# Substitutions in a minibinder against 3-dehydroquinate dehydratase

Our target is bacterial 3-dehydroquinate dehydratase: MAPADPTDAARSRAAGTQRRARVMVVHGPNLDLLGEREPGIYGDTSLAELDARLVALGHELGVAVECAQSNAEGTLIDLLHRARRECDAVVINPGGYTHTSVALHDALRALAIPAVEVHLSNLYVREPMRQRSVTAAACRGVIMGLGLDSYLLALRHVVALAAEHAARAPEPAISRGAAPSTTHATTTEPA

We start from this 64-residue minibinder: SEPEVRVVDEDEGDEIMRKNDKVAVLYVDDDDDDLDDYVRQMRRAAEDAEARGYDDAVAIVVRR

Here is the predicted structure of the unmutated complex.
């Protein structure tokens, strides 16, 4: 609750400590029920416990991790806009918006920083409506089917991507992500 | 035992994601000259998954 001592912040910078990279982990709809539904598949770990593990792993990796969850598409977009301004990378589980949200896709494409999409289970072995990710096309990678470890592995990976991204003095995402691939948007029935 | 990292196109990548329960994917643009770096990054991710007990996870690089 008490604000950080300004002398402590100045001492950290003066001791040669570089500004820590920041990663935002964004949880989409229904992830606030983690640990309450389908514990045989995902275990009984709550979202708060997952977030604590992510923050702890961030500390081990030398990065600051902020976690946020929303069921509302607009709030998720606002989080991504804030991450664009304040963070170096994103890990996102878009929940059901994975399959439908062009708006979230466009927010991800505008980021200018690497994003990795995650899912607790593999989306493509489920219902037909879940067999395409609209949002993954705007991400640098996807990790799915490893339960909570999907997030933890994505965090390790996106930290590496962020370090490479920072070393290259990146351009704004809008200028880089304007041209989609010609093979984009194929609808394919599963085999 | 060591996970294989394949470089595939989008259609094969989609098929692999449908056929396997546990998948890690890194996307690269066709005109990206750093493909070997991305394969190395994905191999490290695959090794991390194996170390955590996921030796059945499939790691791929998808050229798009």
């Amino acid at each position: 609750m008490a604000p950080a001592d300004p002398t402590d912040a100045a001492r950290s910078r003066a001791a040669g400590t570089q500004r820590r990279a920041r990663v935002m982990v964004v949880h989409g709809p229904n992830l606030d029920l983690l640990g309450e539904r389908e514990p045989g598949i995902y275990g009984d770990t709550s979202l708060a416990e997952l977030d604590a593990r992510l923050v702890a792993l961030g500390h081990e990796l030398g990065v600051a991790v902020e976690c946020a969850q929303s069921n509302a598409e607009g709030t998720l977009i606002d989080l991504l806009h804030r991450a664009r301004r304040e963070c170096d990378a994103v890990v996102i589980n878009p929940g059901g918006y994975t399959h439908t949200s062009v708006a979230l896709h466009d927010a991800l494409r505008a980021l200018a920083i690497p994003a990795v999409e995650v899912h607790l289970s593999n989306l493509y072995v489920r219902e037909p409506m879940r067999q395409r990710s609209v949002t993954a096309a705007a991400c640098r990678g996807v990790i799915m089917g490893l339960g909570l470890d999907s997030y933890l592995l994505a965090l390790r990976h996106v930290v590496a991507l962020a370090a490479e991204h920072a070393a290259r003095a990146p351009e704004p995402a809008i200028s880089r992500g304007a041209a989609p691939s010609t093979t984009h948007a194929t609808t394919t029935e599963p085999a | 035992s060591e996970p294989e990292v394949r470089v595939v196109d989008e259609d094969e990548g989609d098929e692999i994601m449908r056929k396997n329960d546990k998948v890690a994917v890194l996307y690269v643009d066709d005109d990206d000259d750093d493909l070997d770096d991305y394969v190395r990054q994905m191999r490290r991710a695959a090794e991390d998954a194996e170390a955590r007990g996921y030796d059945d996870a499939v790691a791929i690089v998808v050229r798009r």

Every structure and binding outcome here is a computed prediction, not a measurement.

## D36E, Q41E and Y54H

We begin with D36E, Q41E and Y54H, together predicted to be advantageous. Binder His54 keeps tyrosine's hydrogen bond to target Asp149 but loses the one to Leu146's backbone. Binder Glu41 gives up glutamine's hydrogen bond to target Glu164, and position 36 has no lasting contact either way. The contacts do not explain the gain, but this variant becomes the parent sequence.

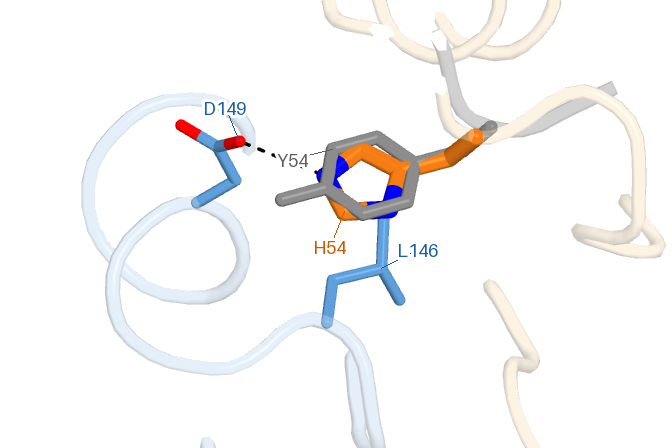
Y54H beside target Leu146 and Asp149, with the old side chain gray, the new orange and target residues blue. Each close-up shows one of several predicted models, with close polar atoms joined by dashes; the text goes by what most predictions agree on, which may be fewer bonds.

## D21E and A45L

Adding D21E and A45L is also predicted to be advantageous. In the binder's second helix, Ala45 only grazes target Leu153, whereas Leu45 rests against Ile143 and His157. Binder Glu41 now hydrogen-bonds to that histidine, while loop position 21 stays peripheral. Better hydrophobic filling is a plausible reason, though the substitutions are not tested separately. Both join the parent sequence.

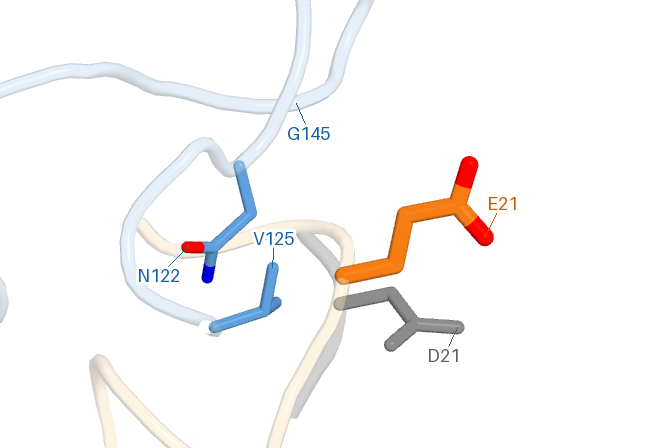
D21E near target Asn122, Val125 and Gly145.

## R18N and K22F

The pair R18N and K22F is predicted to be severely damaging. Binder Asn18, like arginine, skims target Tyr124 and Gln131, and binder Phe22 lies against target Gly145 and Leu146, as lysine does. Such similar contacts leave the loss unexplained. We keep the parent sequence, as we do whenever a variant fails to improve on it.

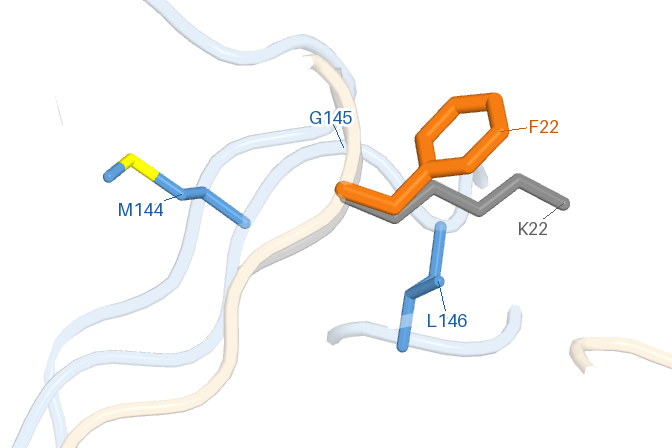
K22F alongside target Met144, Gly145 and Leu146.

## M17H, R44N and L45S

Next come M17H, R44N and L45S, predicted to be highly damaging. Binder His17 preserves methionine's contacts, and Asn44 loses only faint ones. But binder Ser45 no longer reaches target Ile143 and merely brushes His157. A small polar side chain probably suits this largely hydrophobic patch poorly, although the other substitutions may contribute.

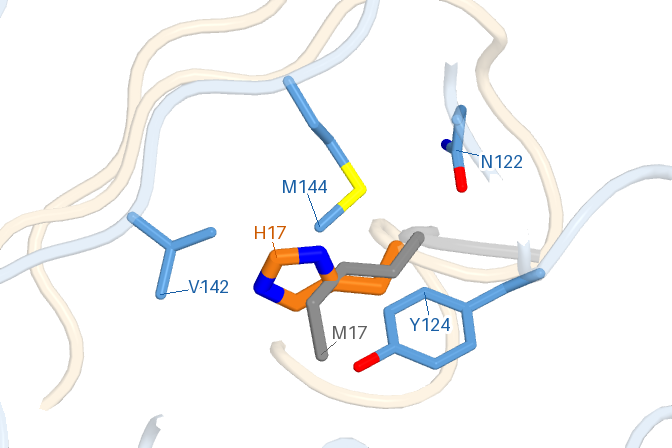
M17H among target Asn122, Tyr124 and Met144.

## E21D and L45F

E21D with L45F is predicted to be tolerated, with no real gain. Binder Phe45 covers target Leu153 as well as Ile143 and His157, while binder Val23 loses its packing against target Met144. Binder position 21 keeps its light contacts. There seems to be room for a ring at position 45, but the parent sequence retains leucine.

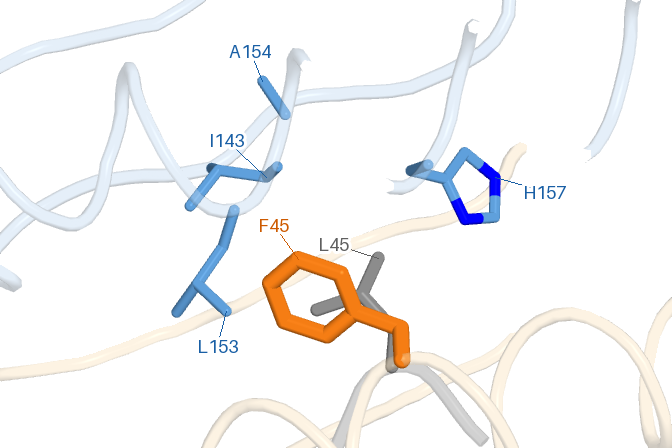
L45F facing target Ile143, Leu153 and His157.

## E41D and H54F

Combining E41D with H54F is predicted to be damaging. The binder's shorter Asp41 loses a salt bridge to target Arg140 and a hydrogen bond to His157, and sits near the like-charged Glu164. Binder Phe54 keeps histidine's packing but cannot hydrogen-bond to target Asp149. Either set of polar losses could matter.

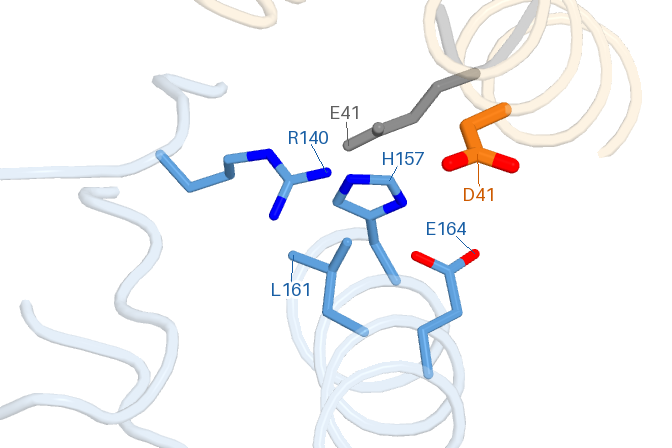
E41D with target Arg140, His157 and Glu164.

## R18L, E41D and R52K

A variant carrying R18L, E41D and R52K is predicted to be tolerated, leaving the parent sequence in place. Binder Leu18 settles against target Tyr124 and Met129, and binder Lys52 preserves arginine's salt bridge to target Asp149. Binder Asp41 again lacks glutamate's polar bonds. That points toward H54F as the previous variant's problem, unless new contacts compensate here.

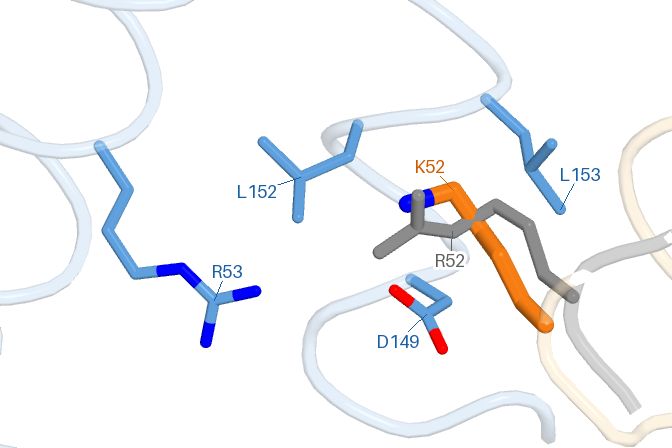
R52K near target Arg53, Asp149 and Leu153.

## D14E and A24V

We see little change with D14E and A24V, which are predicted to be tolerated. Binder Glu14 loses aspartate's salt bridge to target Arg132, while Val24, on the binder's second strand, meets target Ile143 more fully than alanine does. Loss and gain may cancel, and neither substitution is kept.

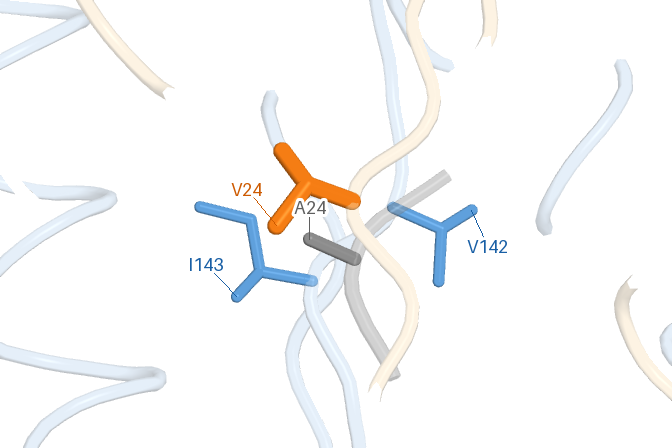
A24V next to target Val142 and Ile143.

## D14Q, Y27R and H54I

Together, D14Q, Y27R and H54I are predicted to be very damaging. Binder Arg27 keeps the backbone hydrogen bond to target Arg140 but loses the ring's packing against Ala136, Gly141 and Val142. Binder Ile54 gives up both target Leu146 and the hydrogen bond to Asp149, and binder Gln14 cannot form the salt bridge to target Arg132. With three sites affected, we cannot single one out.

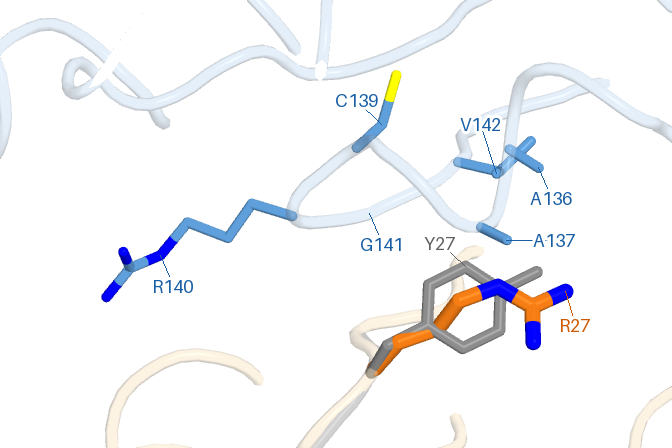
Y27R beside target Ala136, Arg140, Gly141 and Val142.

## K22W, E41S and R64Y

K22W, E41S and R64Y are likewise predicted to be strongly damaging. Binder Trp22 adds a hydrogen bond to the backbone of target Gly145. However, binder Ser41 loses the salt bridge to target Arg140, and binder Tyr64 loses arginine's hydrogen bond to the backbone of target Ala137. An earlier variant tolerates losing that bridge, so we might suspect position 64 or the bulky ring at 22.

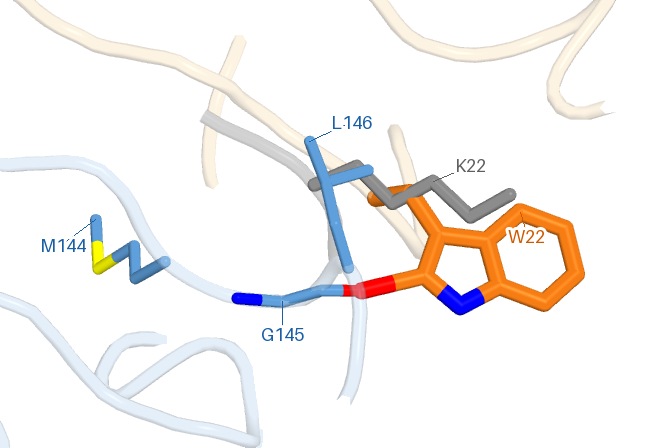
K22W alongside target Met144, Gly145 and Leu146.

## R44A, A49N and H54D

Now take R44A, A49N and H54D, a set predicted to be severely damaging. The binder shifts on the target, and its Asp54 loses histidine's contacts with target Leu146 and Asp149. Binder positions 44 and 49 have only glancing contacts to begin with. Repulsion between the two aspartates is a reasonable, though unisolated, explanation.

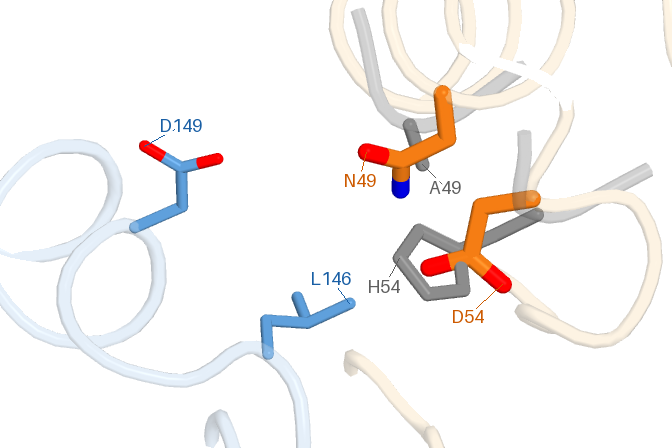
H54D and A49N near target Leu146 and Asp149, with the old binder laid onto the new pose.

## R18Q and R52L

Exchanging two arginines through R18Q and R52L is predicted to be tolerated, without improving on the parent sequence. Binder Gln18 leans on target Tyr124. Binder Leu52 still lies against target Asp149 and Leu153 but forms no salt bridge, which suggests that the charge at position 52 is dispensable.

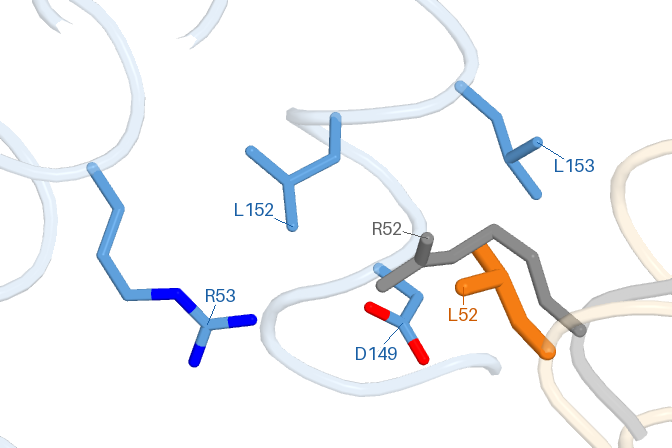
R52L near target Arg53, Asp149 and Leu153.

## A24H and Y27I

A24H plus Y27I is predicted to be highly damaging. The binder cannot be placed reliably, so we have no new contacts to read. In the parent sequence, Ala24 sits near target Val142 and Ile143, and Tyr27 covers target Ala136, Gly141 and Val142. Crowding at the first site or losing the ring at the second could disturb strand pairing.

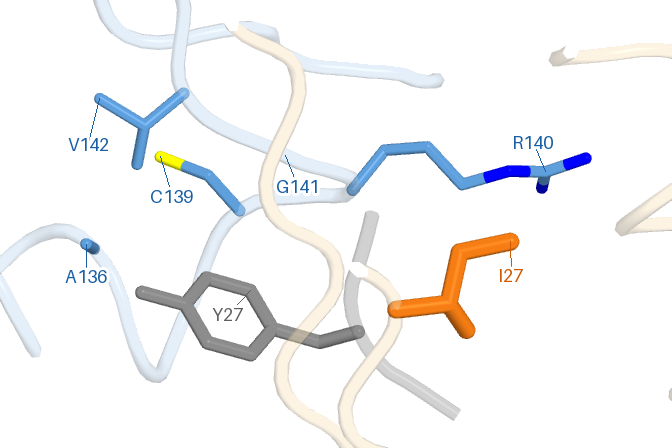
Y27I laid onto the parent sequence's pose, by target Ala136, Gly141 and Val142.

## A24K and R44L

With A24K and R44L, the change is again predicted to be very damaging. No dependable binding arrangement emerges. Binder Arg44 has only faint contacts to lose, with target Ala160 and Glu164. Since valine is tolerated at binder position 24, perhaps larger polar residues fit badly beside the target's hydrophobic Ile143.

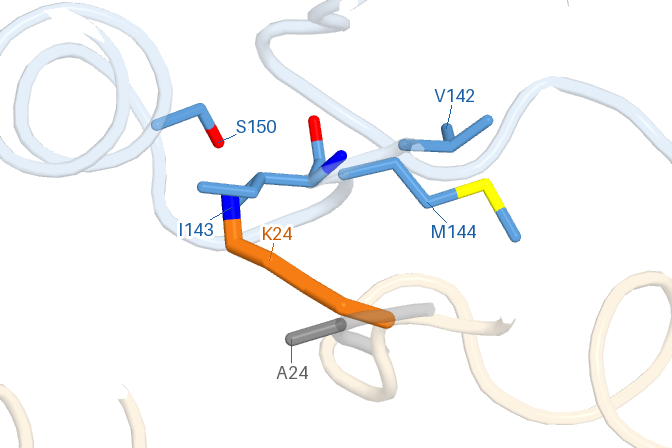
A24K laid onto the parent sequence's pose, by target Val142, Ile143 and Met144.

## L26K and E41Y

Pairing L26K with E41Y is predicted to be strongly damaging. Binder Lys26 still touches target Arg140, but brings a positive charge where leucine is neutral. Binder Tyr41 loses the salt bridge to that same arginine and the hydrogen bond to target His157. Arg140 thus trades an attractive neighbor for a repulsive one, which may explain the result.

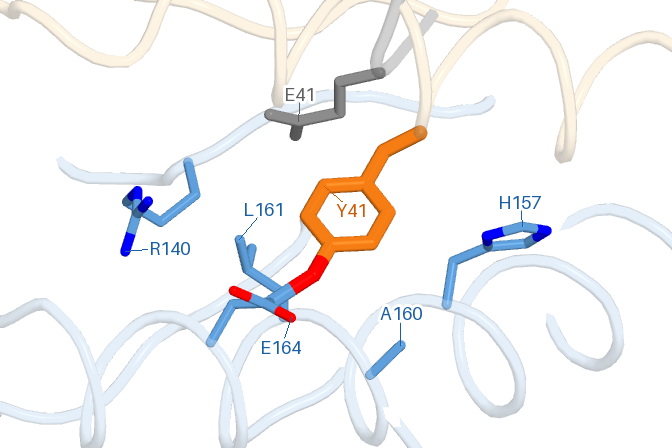
E41Y with target Arg140, His157 and Glu164.

## V25I, E41V and A49E

The trio V25I, E41V and A49E is predicted to be tolerated, and the parent sequence stands. Binder Ile25 maintains backbone pairing with target Val142. Binder Val41 loses glutamate's polar bonds, while Glu49 lies more fully against target Leu146 and Leu153 than alanine does. That packing, and a new salt bridge from binder Glu10 to target Arg132, may compensate.

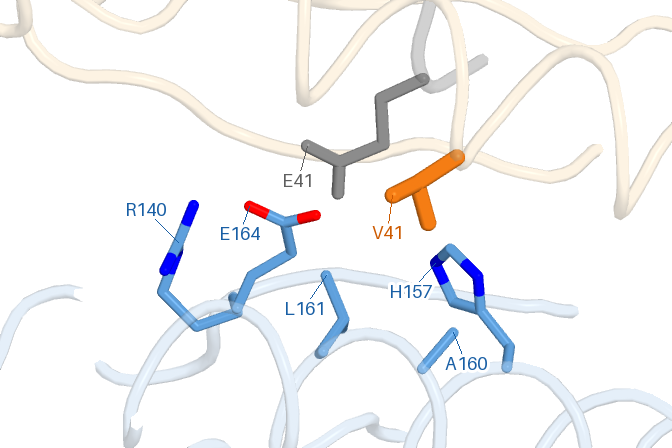
E41V among target His157, Ala160, Leu161 and Glu164.

## L26Q and Y27F

L26Q and Y27F are predicted to be advantageous, and both enter the parent sequence. Binder Gln26 stays against target Arg140 and gains a hydrogen bond to His157, as binder Glu41 loses its own. Binder Phe27 keeps tyrosine's contacts, so the hydroxyl appears unnecessary, and binder Tyr38 now meets target Arg140. The neutral amide may suit its polar neighbors, but we cannot divide the credit.

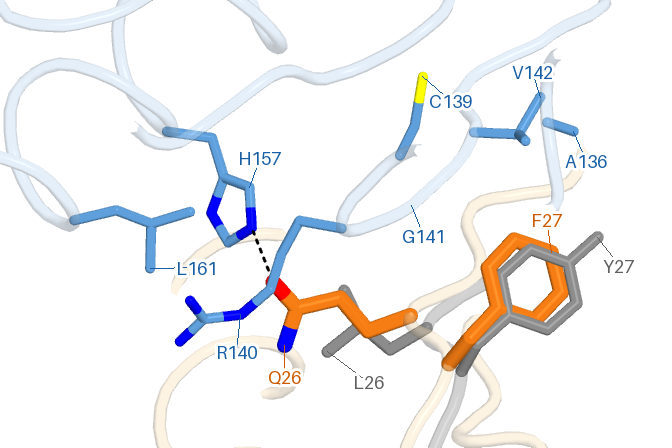
Y27F and L26Q with target Ala136, Arg140, Val142 and His157.

## M17A, Q26D and R64L

M17A, Q26D and R64L are predicted to be severely damaging, and the binder's placement becomes uncertain. Reasoning from the parent sequence, alanine would shorten Met17's reach toward target Tyr124 and Met144, aspartate might disrupt Gln26's bond to target His157, and leucine cannot reproduce Arg64's bond to target Ala137. Any of these could contribute.

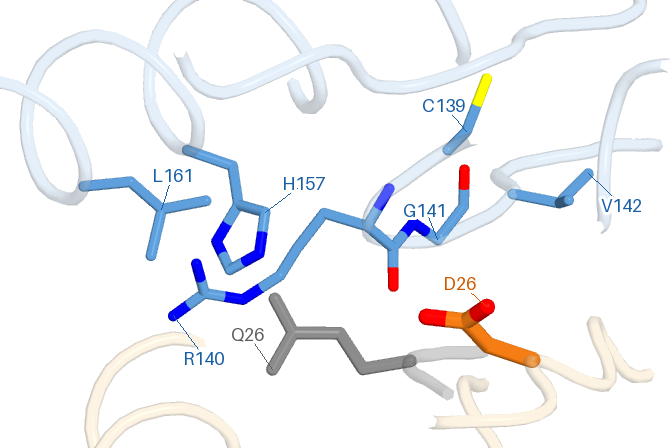
Q26D laid onto the parent sequence's pose, by target Arg140, His157 and Leu161.

## What this target wants from a binder

Our best design carries D21E, L26Q, Y27F, D36E, Q41E, A45L and Y54H: SEPEVRVVDEDEGDEIMRKNEKVAVQFVDDDDDDLEDYVREMRRLAEDAEARGHDDAVAIVVRR

It is predicted to be far better than the start, with a confidently modelled interface.

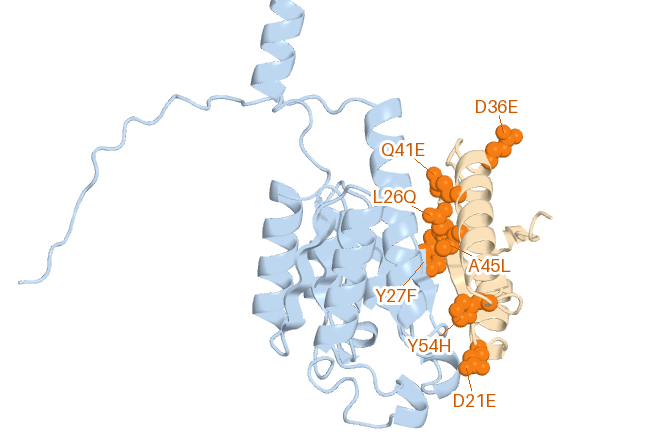
The final complex, with the target pale blue, the binder pale orange and substituted side chains as orange spheres.

The predictions favor a binder strand whose positions 23, 25 and 27 pair with the backbone of target Met144, Val142 and Arg140. Along it, they prefer a small nonpolar residue at 24, glutamine at 26 and an aromatic ring at 27. Beside it, they favor a large hydrophobic residue at binder position 45, against target Ile143, Leu153 and His157, and a ring at 54 that hydrogen-bonds to target Asp149. Binder Met17, Lys22 and Arg64 seem worth keeping, while positions 18, 41 and 52 are more forgiving.

The predictions disfavor variants with large polar residues at 24, charge at 26, no ring at 27, serine at 45 or no hydrogen bond from 54. Because every variant combines substitutions, these preferences remain inferences.